# Substitutions in a minibinder against a GntR family regulator

The target was a GntR family transcriptional regulator from Aminomonas paucivorans.

Target sequence: MRETEGAAERAYEGLLRLILTEELEPGDNLPALTLAARLGTSRTPVREALRRLAGEGIAELIPGGGARLVDPTPRGIRETFAIRECLEVLAVREAAAYRDPVALARLDQCLGEPEEVPLDPLEAFRRSLAFHLLLSKASGNRELPRVLGGVLAQAQVFLLFYPPPPGETGASREEHRRILEAIRRGDPEGAEARMRDHLRLGMEELGAP

Starting binder sequence: MEIEDEASPEEFDRIVDEAVEEAAGMTKREIIFVVFRHYWYYLSDEQYFQVRRKVLEELERRAQ

Predicted structure:
């Protein structure tokens, strides 16, 4: 592995952590030099990390080698969660009908032990995203992961900038566990109801009534 | 029922006043977080940015 690839991965993870801990301002213009100083690295790995963030919809590249961070908007939240609800309900209903043992094992591994609490906000964020992507794969619908992946990436941008308070990550994992249990039982209607509850609670954590 | 996607003028003014009171003494980043987390649902995109600007300006004025 080349040294610059490792530095770019560390810069990318560092940027995500700064966003998750509210140390970077949504909508801000951040020159690569400023970010390099903040992360204790050089501009090259930062520029690589910014390109990756831009490909993920978390930032927009600007002239001069920096980026403008996404500034989540009310319209974006409403539109993204509406689409997400339709697609994720389809995913969990089909997963409950399909019940592929390999997919169920991967979902269970993604959740981890009930007592386990990630100390690292980035790891908690990654596990949550991975769970939803794995649900789309568990559906047996080969097109769904491709379509849902883009919608989830957008939804996760909002939660990246406005994460739930630290004490709420356990509640989210319990919601995911209830979805998985409904899938294991072969209960499409129960899986749908649990997914709708989960998405409604996510909106409430973002400030919806 | 269709969800209203913007506040009335009276509701807008109330939101600005409430957010200023709530976020007094906070850092700029904390103020942005409060305005988003607590009020985005009631605001159009334009109003959200207007509220955020007004709250930041008022609290910066008070901090002088």
């Amino acid at each position: 592995m080349r040294e610059t690839e490792g530095a770019a991965e560390r810069a990318y993870e560092g940027l995500l952590r700064l966003i998750l801990t509210e140390e970077l301002e949504p909508g801000d213009n951040l020159p690569a030099l400023t970010l390099a100083a903040r992360l204790g690295t050089s501009r090259t790995p930062v520029r690589e990390a910014l390109r990756r963030l831009a490909g993920e919809g978390i930032a927009e590249l600007i002239p001069g080698g920096g980026a403008r961070l996404v500034d989540p908007t009310p319209r974006g939240i409403r539109e993204t969660f509406a689409i997400r609800e339709c697609l994720e309900v389809l995913a969990v209903r089909e997963a409950a009908a399909y019940r592929d043992p390999v997919a169920l094992a991967r979902l269970d591994q993604c959740l981890g032990e009930p007592e386990e609490v990630p100390l690292d906000p980035l790891e908690a964020f990654r596990r949550s995203l991975a769970f939803h992507l794995l649900l789309s794969k568990a559906s047996g619908n080969r097109e769904l992961p491709r379509v849902l992946g883009g919608v989830l990436a957008q939804a996760q941008v909002f939660l990246l900038f406005y994460p739930p308070p630290p004490g709420e990550t356990g509640a989210s994992r319990e919601e995911h566990r209830r979805i998985l249990e409904a899938i294991r039982r072969g209960d499409p209607e129960g899986a749908e109801a649990r997914m709708r509850d989960h998405l409604r609670l996510g909106m409430e954590e973002l400030g919806a009534p | 029922m269709e969800i209203e996607d913007e506040a009335s003028p009276e509701e807008f003014d109330r939101i600005v006043d409430e957010a200023v009171e709530e976020a007094a003494g906070m850092t700029k980043r904390e103020i942005i977080f409060v305005v988003f987390r607590h009020y985005w649902y009631y605001l159009s995109d334009e109003q959200y940015f207007q509220v955020r600007r007004k709250v930041l300006e008022e609290l910066e004025r008070r901090a002088q």

All structures and binding outcomes here were predicted by computation, and none came from an experiment.

## Mutant 1: R to K at position 29, F to I at position 36

This pair of substitutions was predicted to reduce affinity relative to the starting design, which served as the reference. Both positions lay in the binder's second helix. R29 had rested against target E22, whereas K29 hydrogen bonded to the backbone of target P163 and P164. F36 had contacted target I77 and Y162, while the smaller I36 met target P74, Y162 and L206. The binder also shifted, and its F33 left target E22 and Y162 for L206. Neither substitution was kept.

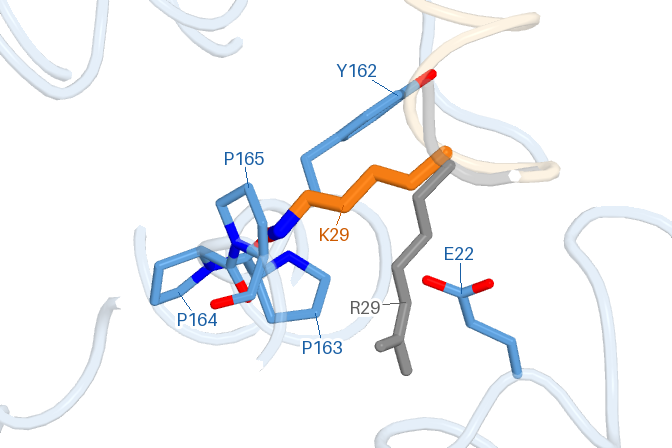
R to K at position 29, with the old side chain in gray overlaid on the new pose, the new one in orange, and target E22, Y162, P163 and P164 in blue. These views use one predicted model apiece and draw its polar contacts as dashes; the text counts only contacts that most of the models share.

## Mutant 2: D to E at position 45

Predicted binding strength was far lower than for the reference. D45, in the binder's third helix, had hydrogen bonded to target T73 and the backbone of target R75. Glutamate kept the charge but added a methylene, which may have spoiled that short-range geometry in this design. The mutant could not be placed reliably on the target, and D45 stayed.

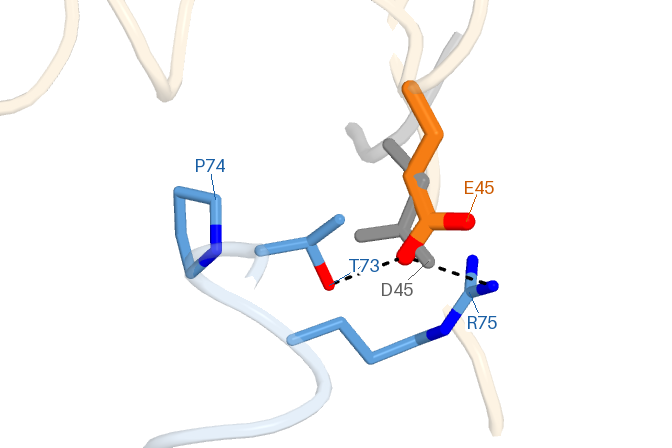
D to E at position 45, beside target T73, P74 and R75.

## Mutant 3: F to I at position 36

With this substitution alone, the binder was expected to bind less strongly than the reference. No dependable pose emerged. In this background, branched isoleucine perhaps covered target I77 and Y162 less well than the flat phenylalanine ring, which was retained.

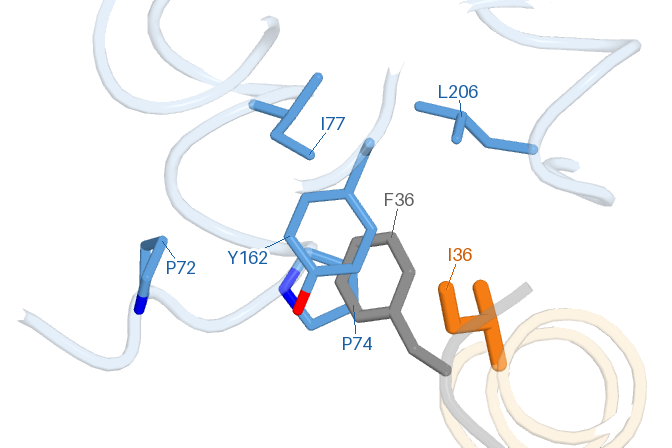
F to I at position 36, near target P74, I77 and Y162.

## Mutant 4: F to A at position 36

When alanine went into this position, computed affinity fell, so the reference stood. A methyl group probably could not replace the ring's hydrophobic contact with target I77 and Y162, although the modelled complex was too uncertain to confirm this.

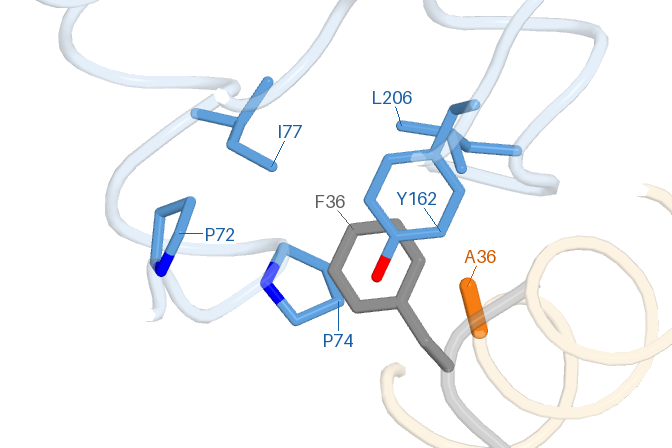
F to A at position 36, with target I77, Y162 and L206.

## Mutant 5: F to R at position 36, D to E at 45, Y to F at 48, F to K at 49

This combination was strongly affinity-reducing in the prediction and was discarded. In the reference's third helix, Y48 had leaned on target P74, and F49 on target D71 and T73. The mutant, which lacked a trustworthy pose, replaced the rings at 36 and 49 with flexible, charged chains. That may have cost packing, but E45 had already caused a large predicted loss alone.

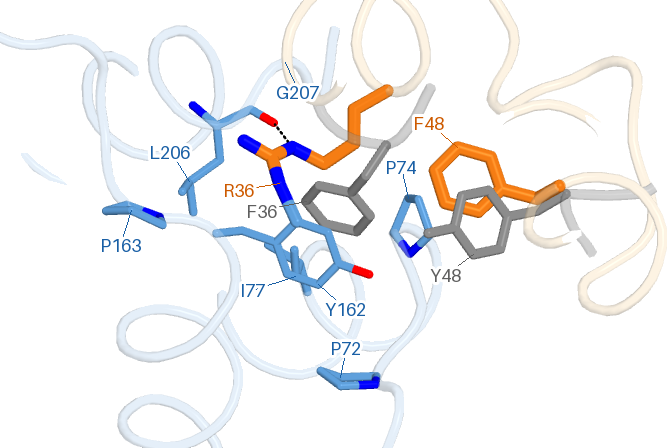
F to R at position 36 and Y to F at position 48, near target P74, I77 and Y162.

## Mutant 6: I to Y at position 3, I to M at 32, F to N at 36, R to Y at 37

Modelled binding seemed much weaker than for the reference, and nothing was carried forward. Binder I3 had only grazed target R78, but I32 had contacted target E25 and P26, and R37 had hydrogen bonded to the backbone of target Y162, P163 and E205. Tyrosine lacked arginine's spread of donors, and asparagine put a polar group at hydrophobic position 36. Either could have hurt, but no reliable structure was available to check.

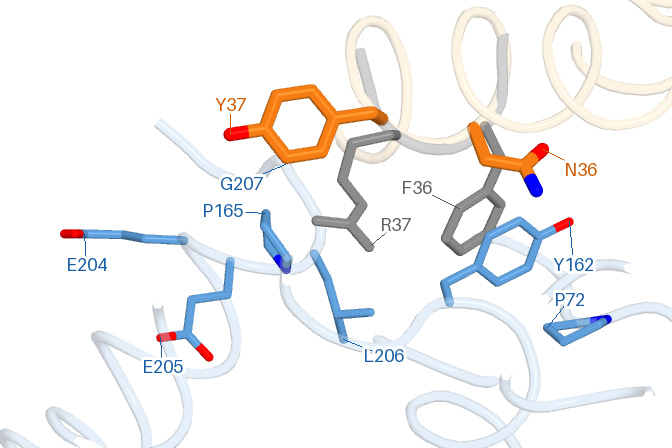
R to Y at position 37 and F to N at position 36, overlaid on the earlier pose near target Y162, E205 and L206.

## Mutant 7: Y to F at position 41, Y to N at 42, L to V at 43, D to T at 45

Altered this way, the binder was predicted to bind far less strongly, leaving the reference unchanged. In the loop between the second and third helices, Y41 had contacted target A208 and P209 and bonded through its backbone to target R78, while binder Y42 and L43 made only glancing contact. Disturbing this loop or the hydrogen bonds of binder D45 might explain the loss, though the new contacts remained unresolved.

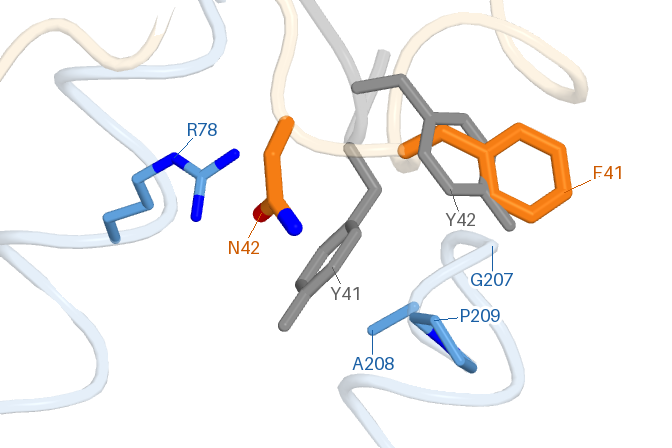
Y to F at position 41 and Y to N at position 42, overlaid on the earlier pose beside target R78, A208 and P209.

## Mutant 8: F to R at position 36, W to F at 40, Y to K at 41, D to E at 45

With these substitutions in place, predicted affinity dropped, and the set was rejected. Binder W40 had nestled among target P74, I77, R78, M203, L206, G207 and A208, hydrogen bonding to the backbone of that leucine. Phenylalanine offered less surface and no ring donor. Its share of the loss was unclear, given the accompanying changes and an uncertain pose.

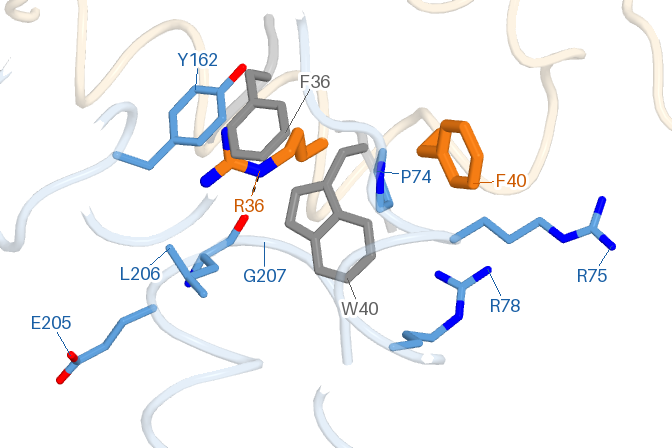
W to F at position 40 and F to R at position 36, among target P74, R78, Y162 and L206.

## Mutant 9: F to W at position 36

This was computed to be an affinity-reducing substitution, so F36 remained. The larger ring preserved contact with target I77 and Y162 and also reached target T73 and P74, while binder Y48 gained a hydrogen bond to target Y162. These contacts did not explain the decline: touching more of the target was no guarantee of improvement.

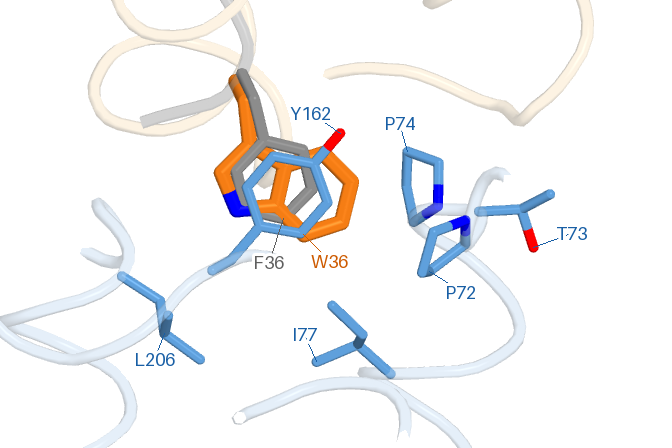
F to W at position 36, with target T73, P74, I77 and Y162.

## Mutant 10: F to A at position 33, K to E at position 54

Predicted binding strength was higher than for the reference, and this mutant took its place. F33, in the second helix, had lain against target E22 and Y162. A33 only brushed that tyrosine, and binder R37 now packed against it. Position 54, in the third helix, had no persistent target contact before or after. Removing the ring may have let neighbours settle, but an indirect effect of the charge reversal could not be excluded.

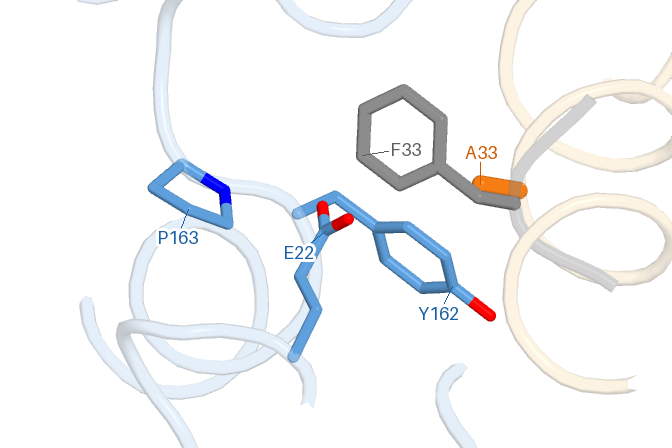
F to A at position 33, near target E22, Y162 and P163.

## Mutant 11: L to Q at position 43

Given this substitution, the binder was expected to bind more strongly, and it became the new reference. The loop leucine had scarcely reached target P74 and R78, whereas glutamine lay against target R75, plausibly a better neighbour for a polar amide. The binder also repositioned. Its I3 met target R78, and its R29 gained a hydrogen bond to the backbone of target I19. At target E25, binder R29 exchanged packing for a salt bridge, while binder K28 lost both. The benefit may therefore have arisen partly far from the substitution.

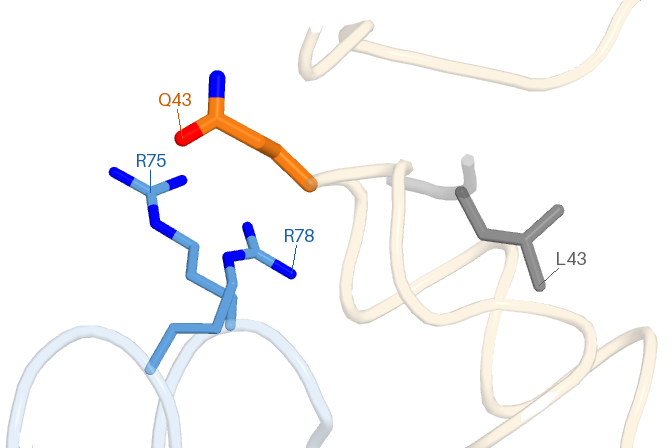
L to Q at position 43, with the old binder overlaid on the new pose beside target R75 and R78.

## Mutant 12: E to I at position 30, F to P at 36, Y to I at 39, Y to F at 48

When these went into the binder, computed affinity fell sharply, and none was kept. In the reference, F36 now covered target P72, T73, P74 and I77, and Y48 met target T73 and P74. Binder E30 and Y39 had little or no contact. Proline, lacking a backbone amide hydrogen, may have distorted the second helix as well as removing the ring, but it was not tested alone and the pose was unreliable.

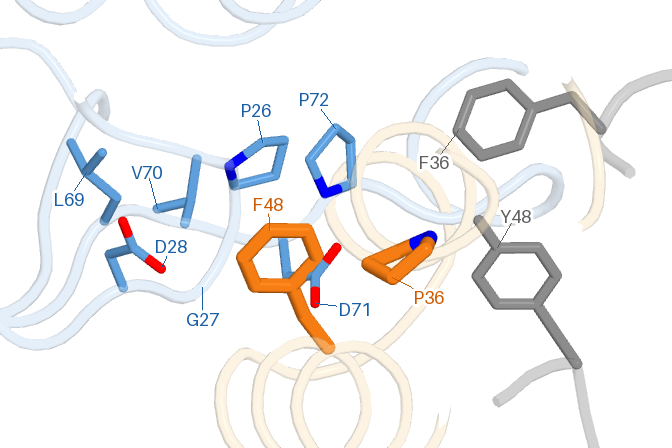
F to P at position 36 and Y to F at position 48, overlaid on the earlier pose with target P26, D71 and P72.

## Mutant 13: R to H at position 29

This substitution was predicted to be roughly affinity-neutral, so R29 stayed. Arginine had hydrogen bonded to the backbone of target I19, L24 and F161 and formed a salt bridge with target E25. Histidine kept the bond to target F161 and the packing against target E22 and Y162, and added a hydrogen bond to that glutamate. Binder K28 recovered its salt bridge with target E25, possibly offsetting the losses.

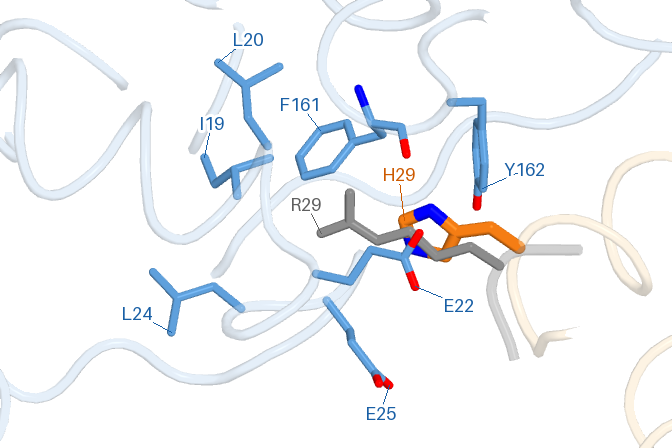
R to H at position 29, among target I19, E22, E25 and F161.

## Mutant 14: A to M at position 33, Y to M at 39, Q to E at 43, F to Y at 49

Modelled binding strength seemed about level with the reference, which was retained. M33 reached target Y162 and L206, while M39, like the tyrosine, only skimmed target P74. The E43 backbone hydrogen bonded to target R75, and Y49 added a bond to the backbone of target D71. Binder K28 took over the salt bridge to target E25 from binder R29, which also lost its bond to target L24 and its packing against target F161. Gains and losses may have cancelled.

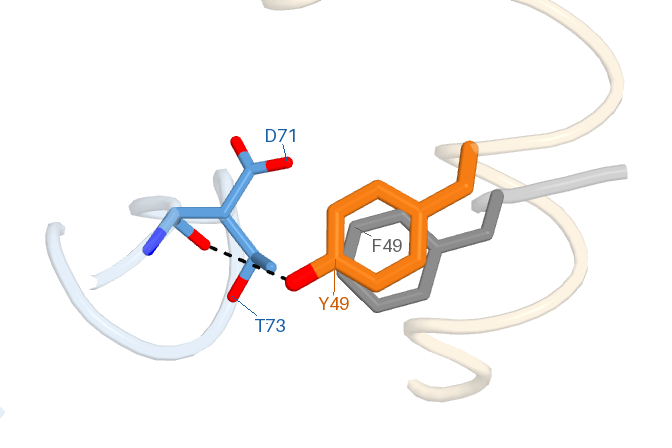
F to Y at position 49, beside target D71 and T73.

## Mutant 15: R to Y at position 37, Q to V at position 43

With this pair, the binder was predicted to bind much less strongly, and the reference stood. R37 had contacted target G207, and Q43 target R75. Both long polar chains gave way to less flexible, more hydrophobic ones, and no credible pose resulted. Y37 had also appeared in mutant 6, making it a suspect, though never an isolated one.

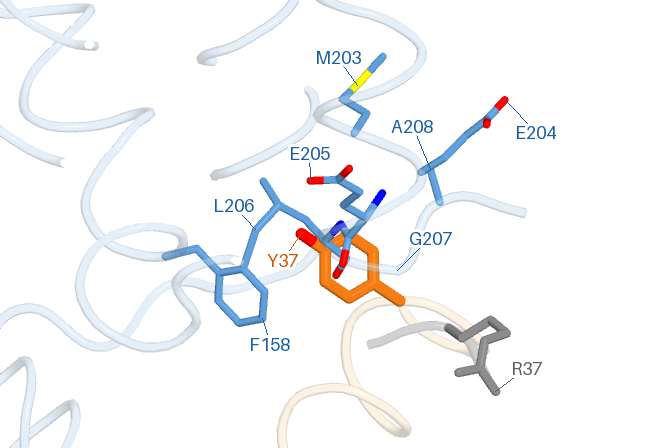
R to Y at position 37, overlaid on the earlier pose near target E205, L206 and G207.

## Mutant 16: E to K at position 30, F to I at 36, Q to R at 43, D to E at 45

Once these were introduced, predicted affinity rose, and all were carried into a new reference. In the second helix, E30 had made no lasting contact, whereas K30 formed a salt bridge with target E22. I36 contacted target P74, I77 and Y162, giving up target P72 and T73. R43 stayed against target R75 and bonded to it through its own backbone. E45 kept the hydrogen bond to target T73 and added contact with target R75. Elsewhere, binder T27 hydrogen bonded to target E22, and binder R29 packed against target E25 and P26.

I36 and E45 had each lowered predicted affinity in the starting design. The intervening shift in pose may have accommodated them, or the new charge pairing may have outweighed their cost. No single substitution could be credited.

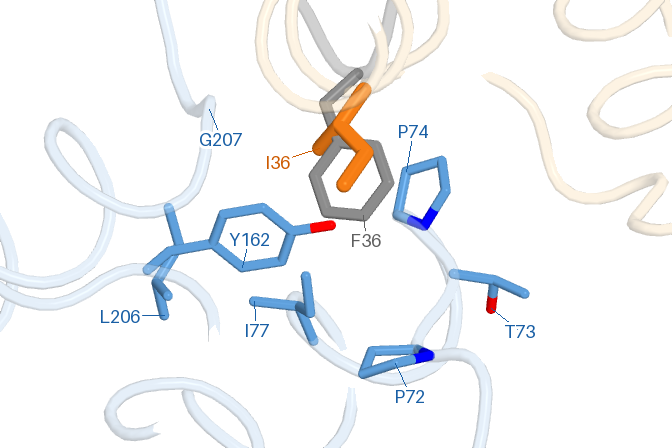
F to I at position 36, among target P74, I77 and Y162.

## Mutant 17: Y to K at position 39, Y to W at position 48

This pair was computed to reduce affinity greatly and was not adopted. Both tyrosines had rested against target P74, with Y48 also touching target T73. Aromatic rings often pack well on proline, so lysine may have removed a useful surface while tryptophan crowded the site. The mutant's placement was too doubtful to tell.

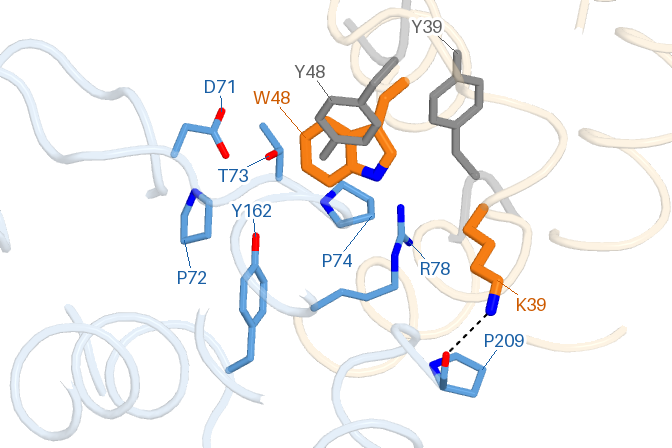
Y to W at position 48 and Y to K at position 39, around target T73 and P74.

## The resulting design

Mutant 16 was the best design overall, with a confidently modelled interface and far better predicted binding than the start. It carried E to K at position 30, F to A at 33, F to I at 36, L to R at 43 (by way of Q), D to E at 45 and K to E at 54.

Final binder sequence: MEIEDEASPEEFDRIVDEAVEEAAGMTKRKIIAVVIRHYWYYRSEEQYFQVRREVLEELERRAQ

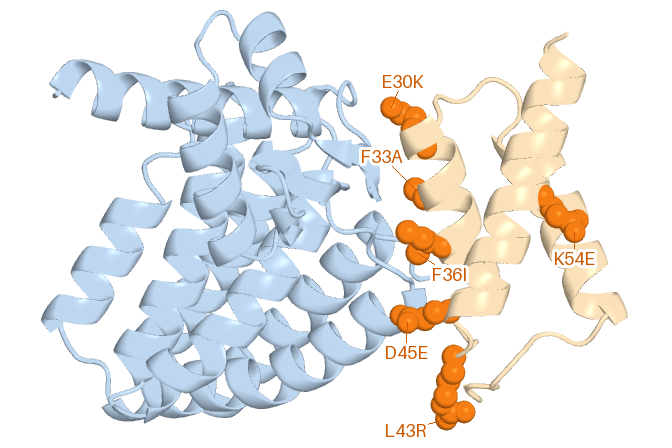
The whole final complex, with the target pale blue, the binder pale orange and side chains that differ from the start as orange spheres.

## What this target wanted from a binder

The predictions favored a hydrophobic centre around target P74 and I77. Binder W40 supplied a broad ring reaching target R78 and M203, while binder Y39 and Y48 lay against the proline. Position 36 suited a medium-sized hydrophobic residue, phenylalanine initially and isoleucine in the final combination. Alanine sufficed at 33.

Around that centre, the favored designs matched charges and hydrogen bonds. Basic residues at binder positions 28 to 30 faced target E22 and E25, with R29 also engaging the target backbone, although histidine did about as well there. Binder F49 and R52 met target D71, an acidic residue at 45 bonded to target T73, and a long polar chain at 43 lay along target R75.

The predictions argued against alanine or tryptophan at 36 and, on evidence from combined substitutions only, against proline or polar residues there, tyrosine at 37, a smaller ring at 40, and lysine at 39 with tryptophan at 48. Even conservative substitutions depended on their background, so I36 and E45 were supported only alongside the other changes in the final design.